The binder covered a largely helical patch on a carrier domain-containing protein from Actinomycetes. Methionines and valines made the middle of this surface oily, while an arginine and a glutamate supplied charge at its edges. The binder was a nanobody, a single antibody domain with the binding loops CDR1, CDR2 and CDR3.

Target sequence: MGADNKARIREFVLDNIAETELADSDDIFERGLVRSMFVMQLVVFVEQEFGVQVTGDDLQFDHFRSVDRVDELVARKLAAV

Starting nanobody: QVQLQESGGGLVQPGGSLRLSCAASGFDLHNVILSWVRQAPGEGREWVSGIALAFNVEDYADSVKGRFTIARDNVKNTLYLLMDSLKSDDTAVYYCAKGSAYYGNGNVDDYDSWGQGTQVTVSS

This is the structural model for those sequences.
Amino acid sequence: MGADNKARIREFVLDNIAETELADSDDIFERGLVRSMFVMQLVVFVEQEFGVQVTGDDLQFDHFRSVDRVDELVARKLAAV
Amino acid sequence: QVQLQESGGGLVQPGGSLRLSCAASGFDLHNVILSWVRQAPGEGREWVSGIALAFNVEDYADSVKGRFTIARDNVKNTLYLLMDSLKSDDTAVYYCAKGSAYYGNGNVDDYDSWGQGTQVTVSS
């Protein structure tokens, strides 16, 4: 279910920041909640948690800027399987 | 096979500069972080800087930001750490490491390959 996937993504992000509140649309990099290198932790999380490969055009910063964006990427990768 | 070999360490005066090199080979660039991690005598390992090759992004520990620069030469497949304004607190063995390790964390389990290290000593 897409809602379950987004909740799992949200939990991962919240576990890695000091804040206890985060809107799913918040840009976590622009807000300074995480450093830019956190993008690689998101890639690893997505691959391991959802069993998909993040490759090629997937490897763009814009796809990881928020919970919503990561959820969109995950949905696309799961639909392609 | 993965090979990481550091060089360029040495003795330098406070305020001086050094350039460390890490010759890197034997792995795909997909989903790879290359990092510099240091260990001072009697201390745990401290992540210093890293670069995510797929995204061409880099980051630095707060203790070195503004003084150290990470760079990569794709032709030579070499990672550099340019160290300026060195302080005695920078004295350590500097390692080149490969993995998906979280920056700000020197946990050995977060890296799947390590170089043998190069000694940097900052002393007057």

All structures and outcomes described here were model predictions, and none came from an experiment. Residues are numbered sequentially along each chain, not by an antibody scheme.

At the start, the binder's Ile33 and Ala52 rested on target Met37 and Met40, and its Phe55 lay among neighbouring hydrophobic side chains. Binder Asn31 hydrogen-bonded to target Glu47, while binder Asp59, Tyr60, Asp62 and Tyr103 met target Arg35.

The first candidate changed valine 57 to asparagine in CDR2. For binding to the target, this edit was predicted to be highly detrimental. Valine had leaned against target Phe61, whereas the variant could not be placed reliably on the target. Asparagine is similar in size but polar, so the likely cost was putting a water-seeking amide against a nonpolar surface.

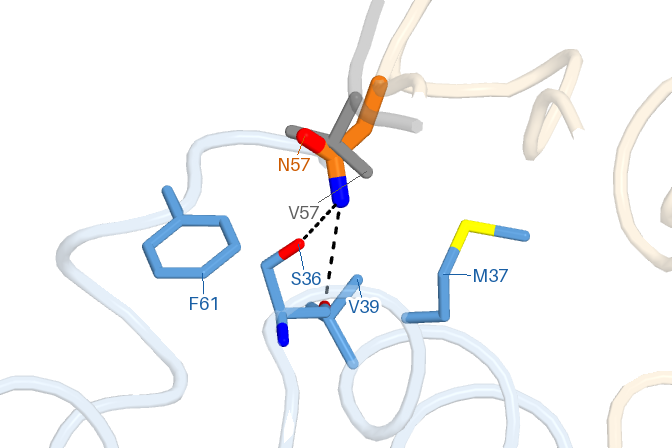
Valine 57 to asparagine, with the old side chain in gray, the new one in orange, and target Ser36, Met37, Val39 and Phe61 in blue. In every panel, a dashed line is a polar contact in that particular model; the description keeps to bonds found in a majority of the models.

Given phenylalanine 55 to methionine, also in CDR2, the model expected improved binding. Methionine kept the ring's contacts with target Val39, Met40, Leu59, Gln60 and Phe61 but gave up Val43 and Phe64. Binder His30 gained a hydrogen bond to target Glu47, and target Met40 exchanged binder Ile33 for Ala54 and Ala101. A flexible side chain may have let the loops settle more comfortably. This candidate became the running best.

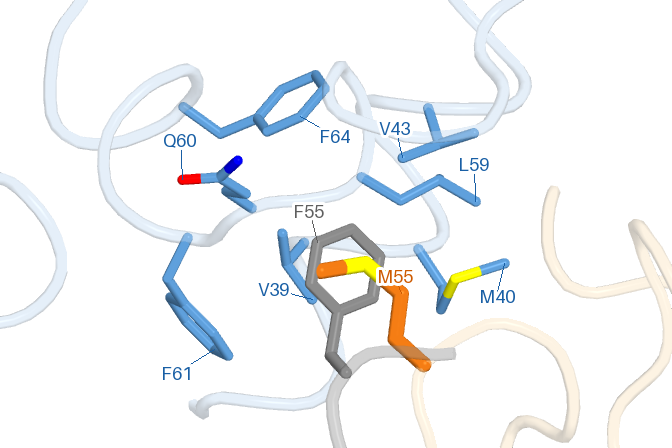
Phenylalanine 55 to methionine, among target Val39, Met40, Val43, Leu59, Gln60, Phe61 and Phe64.

With valine 57 to histidine and tyrosine 102 to methionine in place, the binder appeared in the model to fall far short of the running best. Binder Val57 had by now settled on target Ser36 and Met37. In CDR3, Tyr102 had touched target Val44, Phe45 and Gln48, with a backbone hydrogen bond to Gln41. The variant had no dependable binding geometry. A polar replacement for Val57 was again suspect, though either edit could have been responsible.

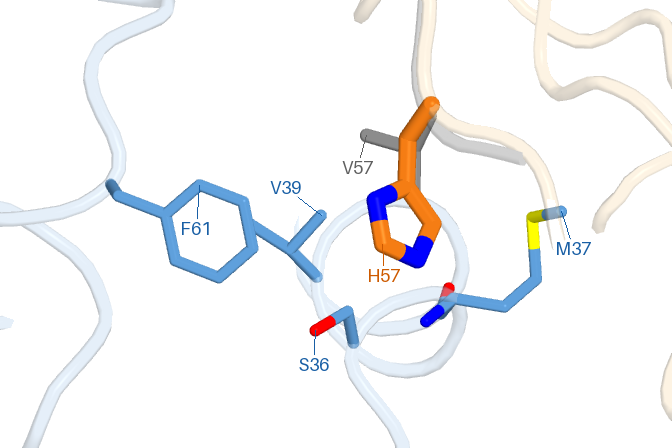
Valine 57 to histidine, laid onto the earlier design's pose beside target Ser36, Met37, Val39 and Phe61.

Another candidate combined asparagine 31 to leucine, tyrosine 102 to lysine and glycine 106 to asparagine. Next to the running best, it was predicted to bind better. In CDR1, Asn31 had by then only grazed target Val44, while leucine lay against both Val43 and Val44, plausibly a better match for those nonpolar residues. Binder Lys102 kept the backbone bond to target Gln41 and the contact with Val44, and CDR3 position 106 made no lasting contact in either form. All three edits were carried forward, their separate contributions unknown.

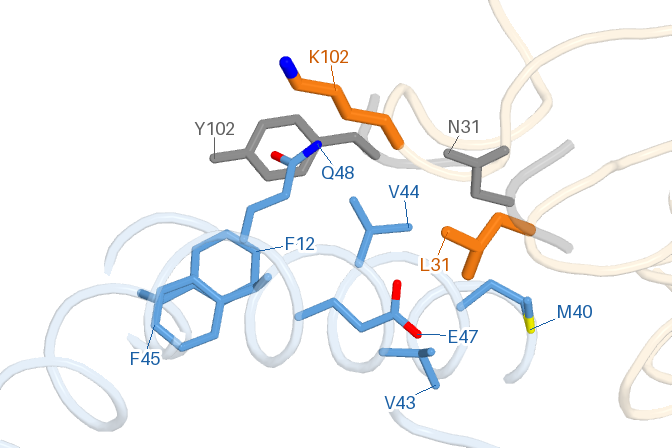
Tyrosine 102 to lysine and asparagine 31 to leucine, with target residues including Val43, Val44, Phe45 and Gln48.

Binding was evaluated for leucine 31 to threonine, alanine 52 to tryptophan and lysine 102 to histidine, which together hurt predicted binding badly. Threonine lost leucine's hold on the target valines, and histidine touched target Val44 and Gln48 without the backbone bond to Gln41. In CDR2, tryptophan reached beyond target Met37 and Met40 to Val39 and Val43, but Met37 lost binder Ile33 and Met40 lost binder Met55. The large ring may have won its contacts by displacing its neighbours.

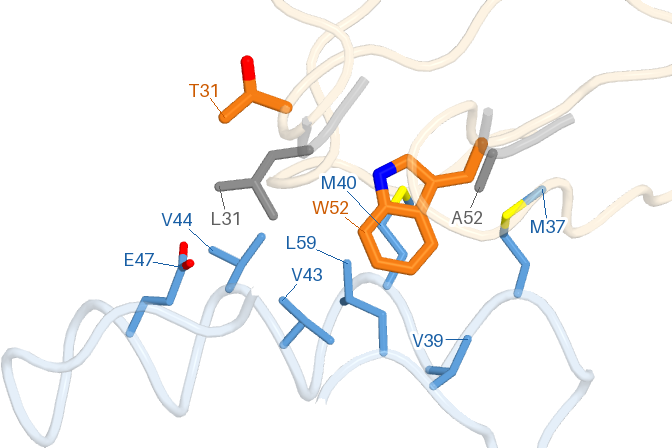
Alanine 52 to tryptophan and leucine 31 to threonine, with target residues including Met37, Met40, Val43 and Val44.

As for glycine 104 to isoleucine in CDR3, computed binding was essentially unaffected. Both residues only brushed target Gln41, so the added bulk seemed to find little to grip. Binder Lys102 lost its backbone bond to that glutamine without an evident net penalty. The running best kept its glycine.

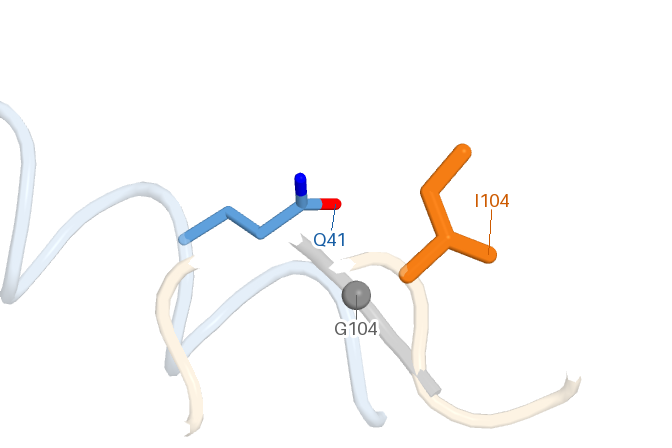
Glycine 104 to isoleucine, near target Gln41.

For binding to the target, leucine 53 to proline in CDR2 was predicted to be beneficial. Neither residue made a persistent target contact, so the contacts did not explain the gain. Proline restricts the backbone and might have steadied the loop carrying Ala52, Met55 and Val57. The edit joined the running best.

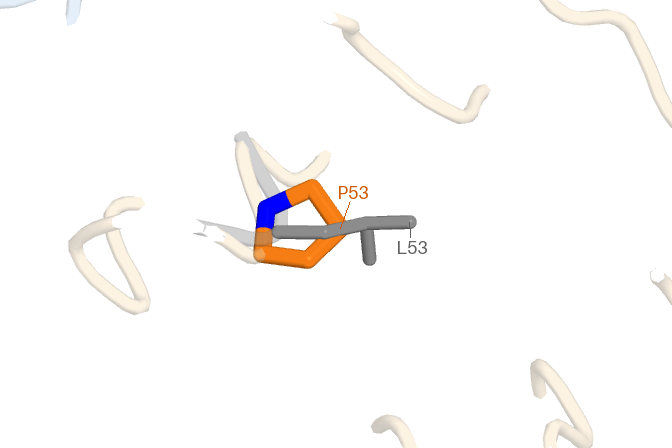
Leucine 53 to proline, with no target residue near enough to be drawn.

Given aspartate 59 to arginine at the end of CDR2, the model expected greatly diminished binding. In the running best, the aspartate formed a salt bridge with target Arg35. After the edit, no convincing complex emerged. Reversing the charge probably turned an attraction into repulsion between two arginines.

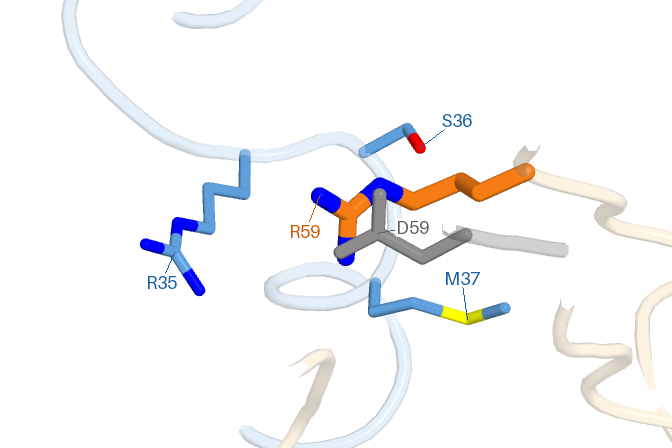
Aspartate 59 to arginine, beside target Arg35 and Met37.

With alanine 52 to methionine, alanine 101 to glutamine and glycine 104 to valine in place, the modelled binder underperformed the running best by a wide margin. Binder Met52 touched the same target methionines as alanine had, and Val104 still only skimmed target Gln41. In CDR3, Ala101 had sat against target Met40, but glutamine scarcely met either Met40 or Val44. Binder Leu31 and Lys102 both let go of target Val44, and the backbone bond to Gln41 disappeared. Added bulk may have wedged the surfaces apart.

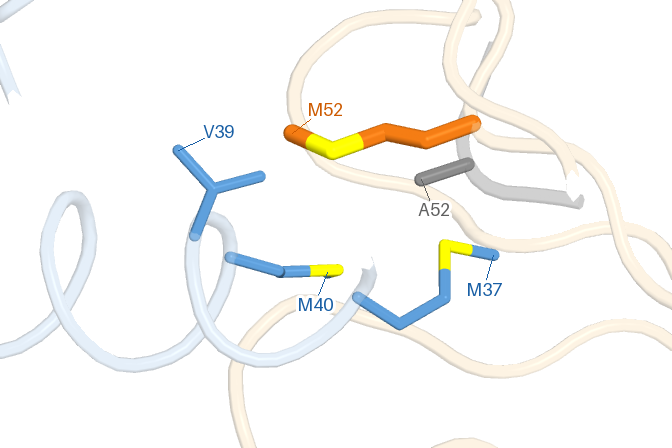
Alanine 52 to methionine, with target Met37, Val39 and Met40.

Next to the running best, the candidate with valine 57 to glutamine and lysine 102 to proline was predicted to bind far worse. The valine had covered target Ser36 and Met37, and the lysine had engaged target Gln41 and Val44, but the variant's placement was uncertain. Glutamine was another polar substitute for valine, while proline lacks a backbone amide hydrogen and could have reshaped CDR3. Either might account for the loss.

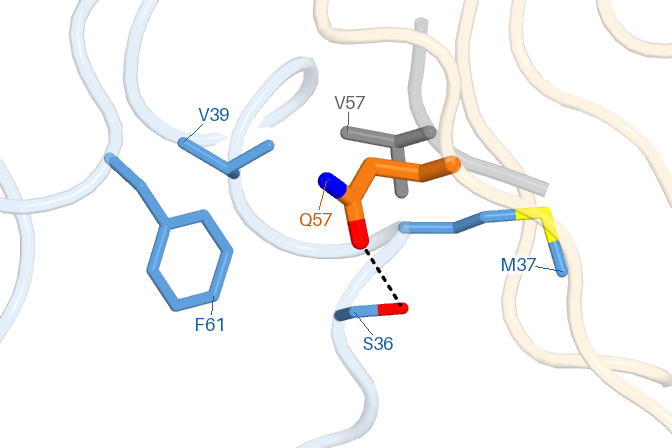
Valine 57 to glutamine, with target Ser36, Met37, Val39 and Phe61.

Binding was computed for histidine 30 to tyrosine with aspartate 59 to tyrosine, a pairing that hurt it severely. His30 in CDR1 had hydrogen-bonded to target Glu47, and binder Asp59 had paired with target Arg35. With both replaced, the model found no trustworthy arrangement, perhaps because each of these target charges had lost its partner at once.

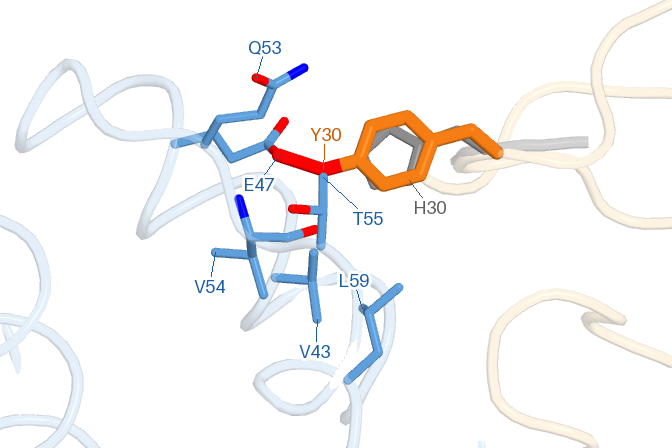
Histidine 30 to tyrosine, with target residues including Glu47, Gln53, Val54 and Thr55.

In the case of leucine 31 to methionine with alanine 52 to glycine, predicted binding suffered greatly. Methionine preserved the contacts with target Val43 and Val44. Glycine lost target Met40 and barely reached Met37, although binder Pro53 now touched Met40. Removing alanine's methyl group may have left a gap or loosened CDR2, but that edit was not tested alone.

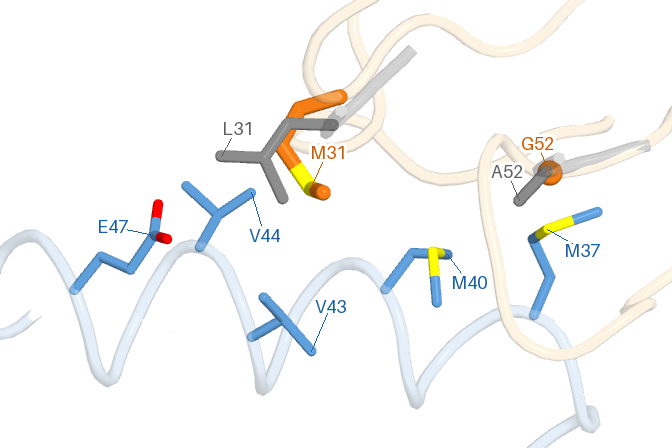
Leucine 31 to methionine and alanine 52 to glycine, with target Met37, Met40, Val43, Val44 and Glu47.

For binding to the target, glycine 104 to asparagine with asparagine 105 to leucine was predicted to be strongly detrimental. In CDR3, Gly104 had lightly touched target Gln41 and Asn105 had rested on target Met37. The variant could not be positioned with confidence. Since position 104 had tolerated isoleucine, suspicion fell more on Leu105, even though leucine would ordinarily suit a methionine neighbour.

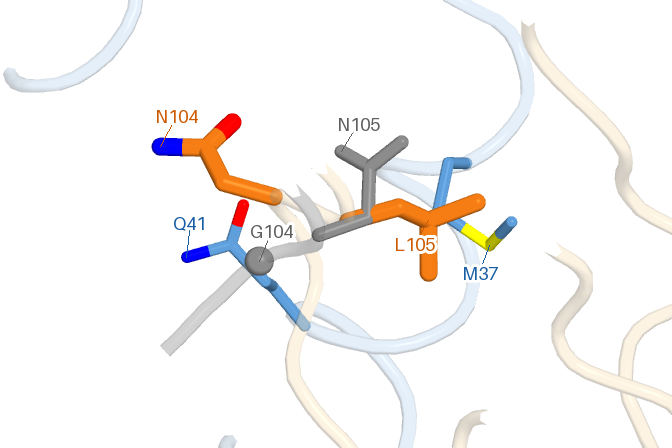
Asparagine 105 to leucine and glycine 104 to asparagine, laid onto the earlier design's pose beside target Met37 and Gln41.

Given leucine 31 to valine and glycine 104 to alanine, the model expected improved binding. Valine held on to target Val44 but no longer reached Val43, and alanine remained at the fringe of target Gln41. Binder His30 gained a hydrogen bond to the backbone of target Val54. A shorter neighbour may have let the histidine approach, or alanine may have stiffened CDR3. Both edits entered the running best.

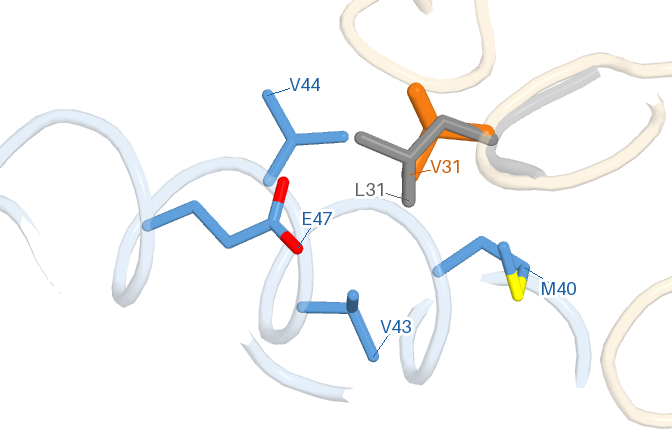
Leucine 31 to valine, with target Met40, Val43, Val44 and Glu47.

With alanine 101 to phenylalanine, alanine 104 to histidine and asparagine 105 to isoleucine in place, the binder was predicted to trail far behind the running best. The original residues had respectively touched target Met40, grazed Gln41 and lain against Met37. No reliable complex was obtained for their replacements, suggesting that this stretch of CDR3 had little room for so much bulk.

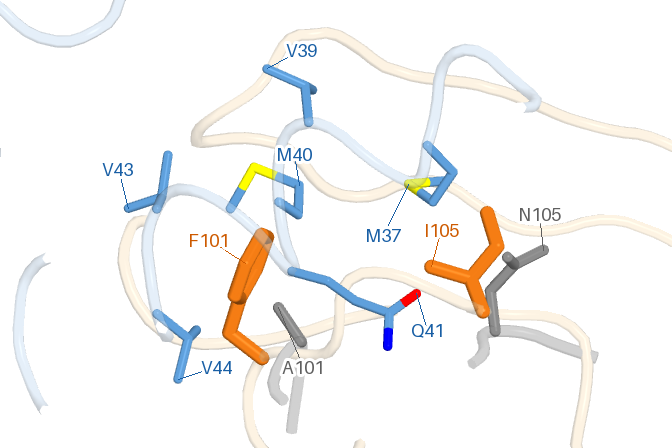
Alanine 101 to phenylalanine and asparagine 105 to isoleucine, laid onto the earlier design's pose with target residues including Met37, Met40 and Val44.

Next to the running best, the candidate carrying only alanine 101 to tryptophan bound far worse in the model. Alanine's methyl group had fitted against target Met40, whereas the tryptophan variant found no well-defined position. This single edit supported the inference that space there was tight, in keeping with the earlier candidates containing glutamine and phenylalanine.

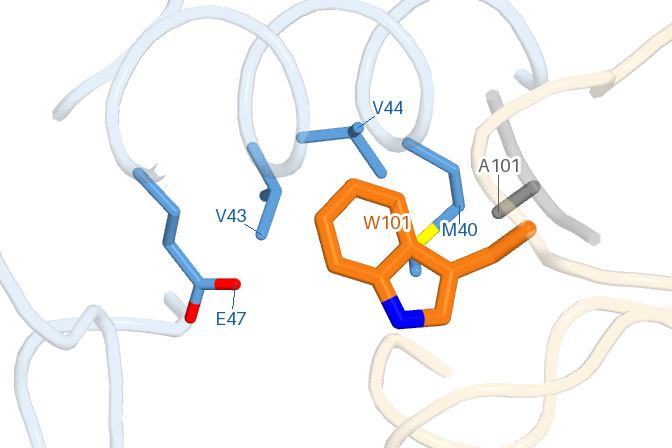
Alanine 101 to tryptophan, laid onto the earlier design's pose with target Met40, Val43, Val44 and Glu47.

Binding was evaluated for aspartate 59 to leucine, which was predicted to hurt it greatly. The edit removed the salt bridge to target Arg35 and left the binder's placement unresolved. Leucine is uncharged and roughly aspartate's shape, so repulsion was not needed to explain a loss here. The missing negative charge was the feature shared by the arginine, tyrosine and leucine variants.

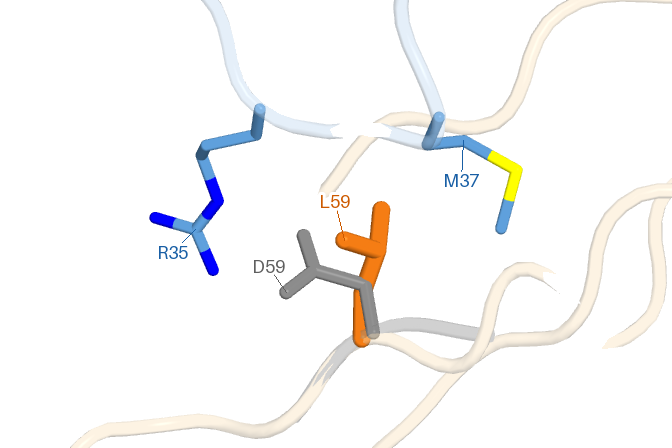
Aspartate 59 to leucine, laid onto the earlier design's pose beside target Arg35 and Met37.

The best design overall carried asparagine 31 to valine, leucine 53 to proline, phenylalanine 55 to methionine, tyrosine 102 to lysine, glycine 104 to alanine and glycine 106 to asparagine. It was predicted to bind far better than the start, with a confidently modelled interface.

Final nanobody: QVQLQESGGGLVQPGGSLRLSCAASGFDLHVVILSWVRQAPGEGREWVSGIAPAMNVEDYADSVKGRFTIARDNVKNTLYLLMDSLKSDDTAVYYCAKGSAKYANNNVDDYDSWGQGTQVTVSS

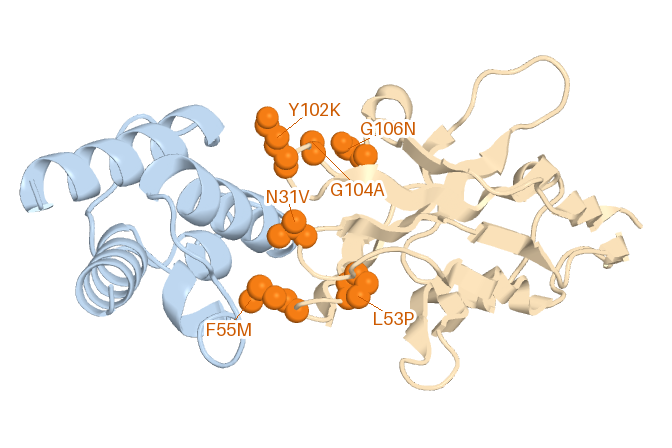
The whole final complex, with the target in pale blue, the binder in pale orange and the side chains that differ from the start as orange spheres.

The predictions favored modest nonpolar side chains over the target's oily centre. Binder Ile33, Ala52, Val57 and Ala101 together covered target Met37 and Met40, assisted by binder Asn105. Flexible methionine was preferred to phenylalanine at binder position 55, where it spanned target Val39, Met40, Leu59, Gln60 and Phe61. Proline was favored at binder position 53 without touching the target. Binder Val31 and Lys102 covered target Val44, the latter also making a backbone hydrogen bond to Gln41, though both arrived alongside other edits.

At the edges, the predictions favored an acidic binder residue, Asp59, opposite target Arg35, and a hydrogen-bonding one, His30, facing target Glu47 and the backbone of Val54. They argued most directly against removing the binder's charge at position 59, making position 57 polar, or putting a large ring at 101. Candidates that enlarged or shrank binder Ala52, or made Asn105 hydrophobic, also fared poorly, but those edits were seen only in combination.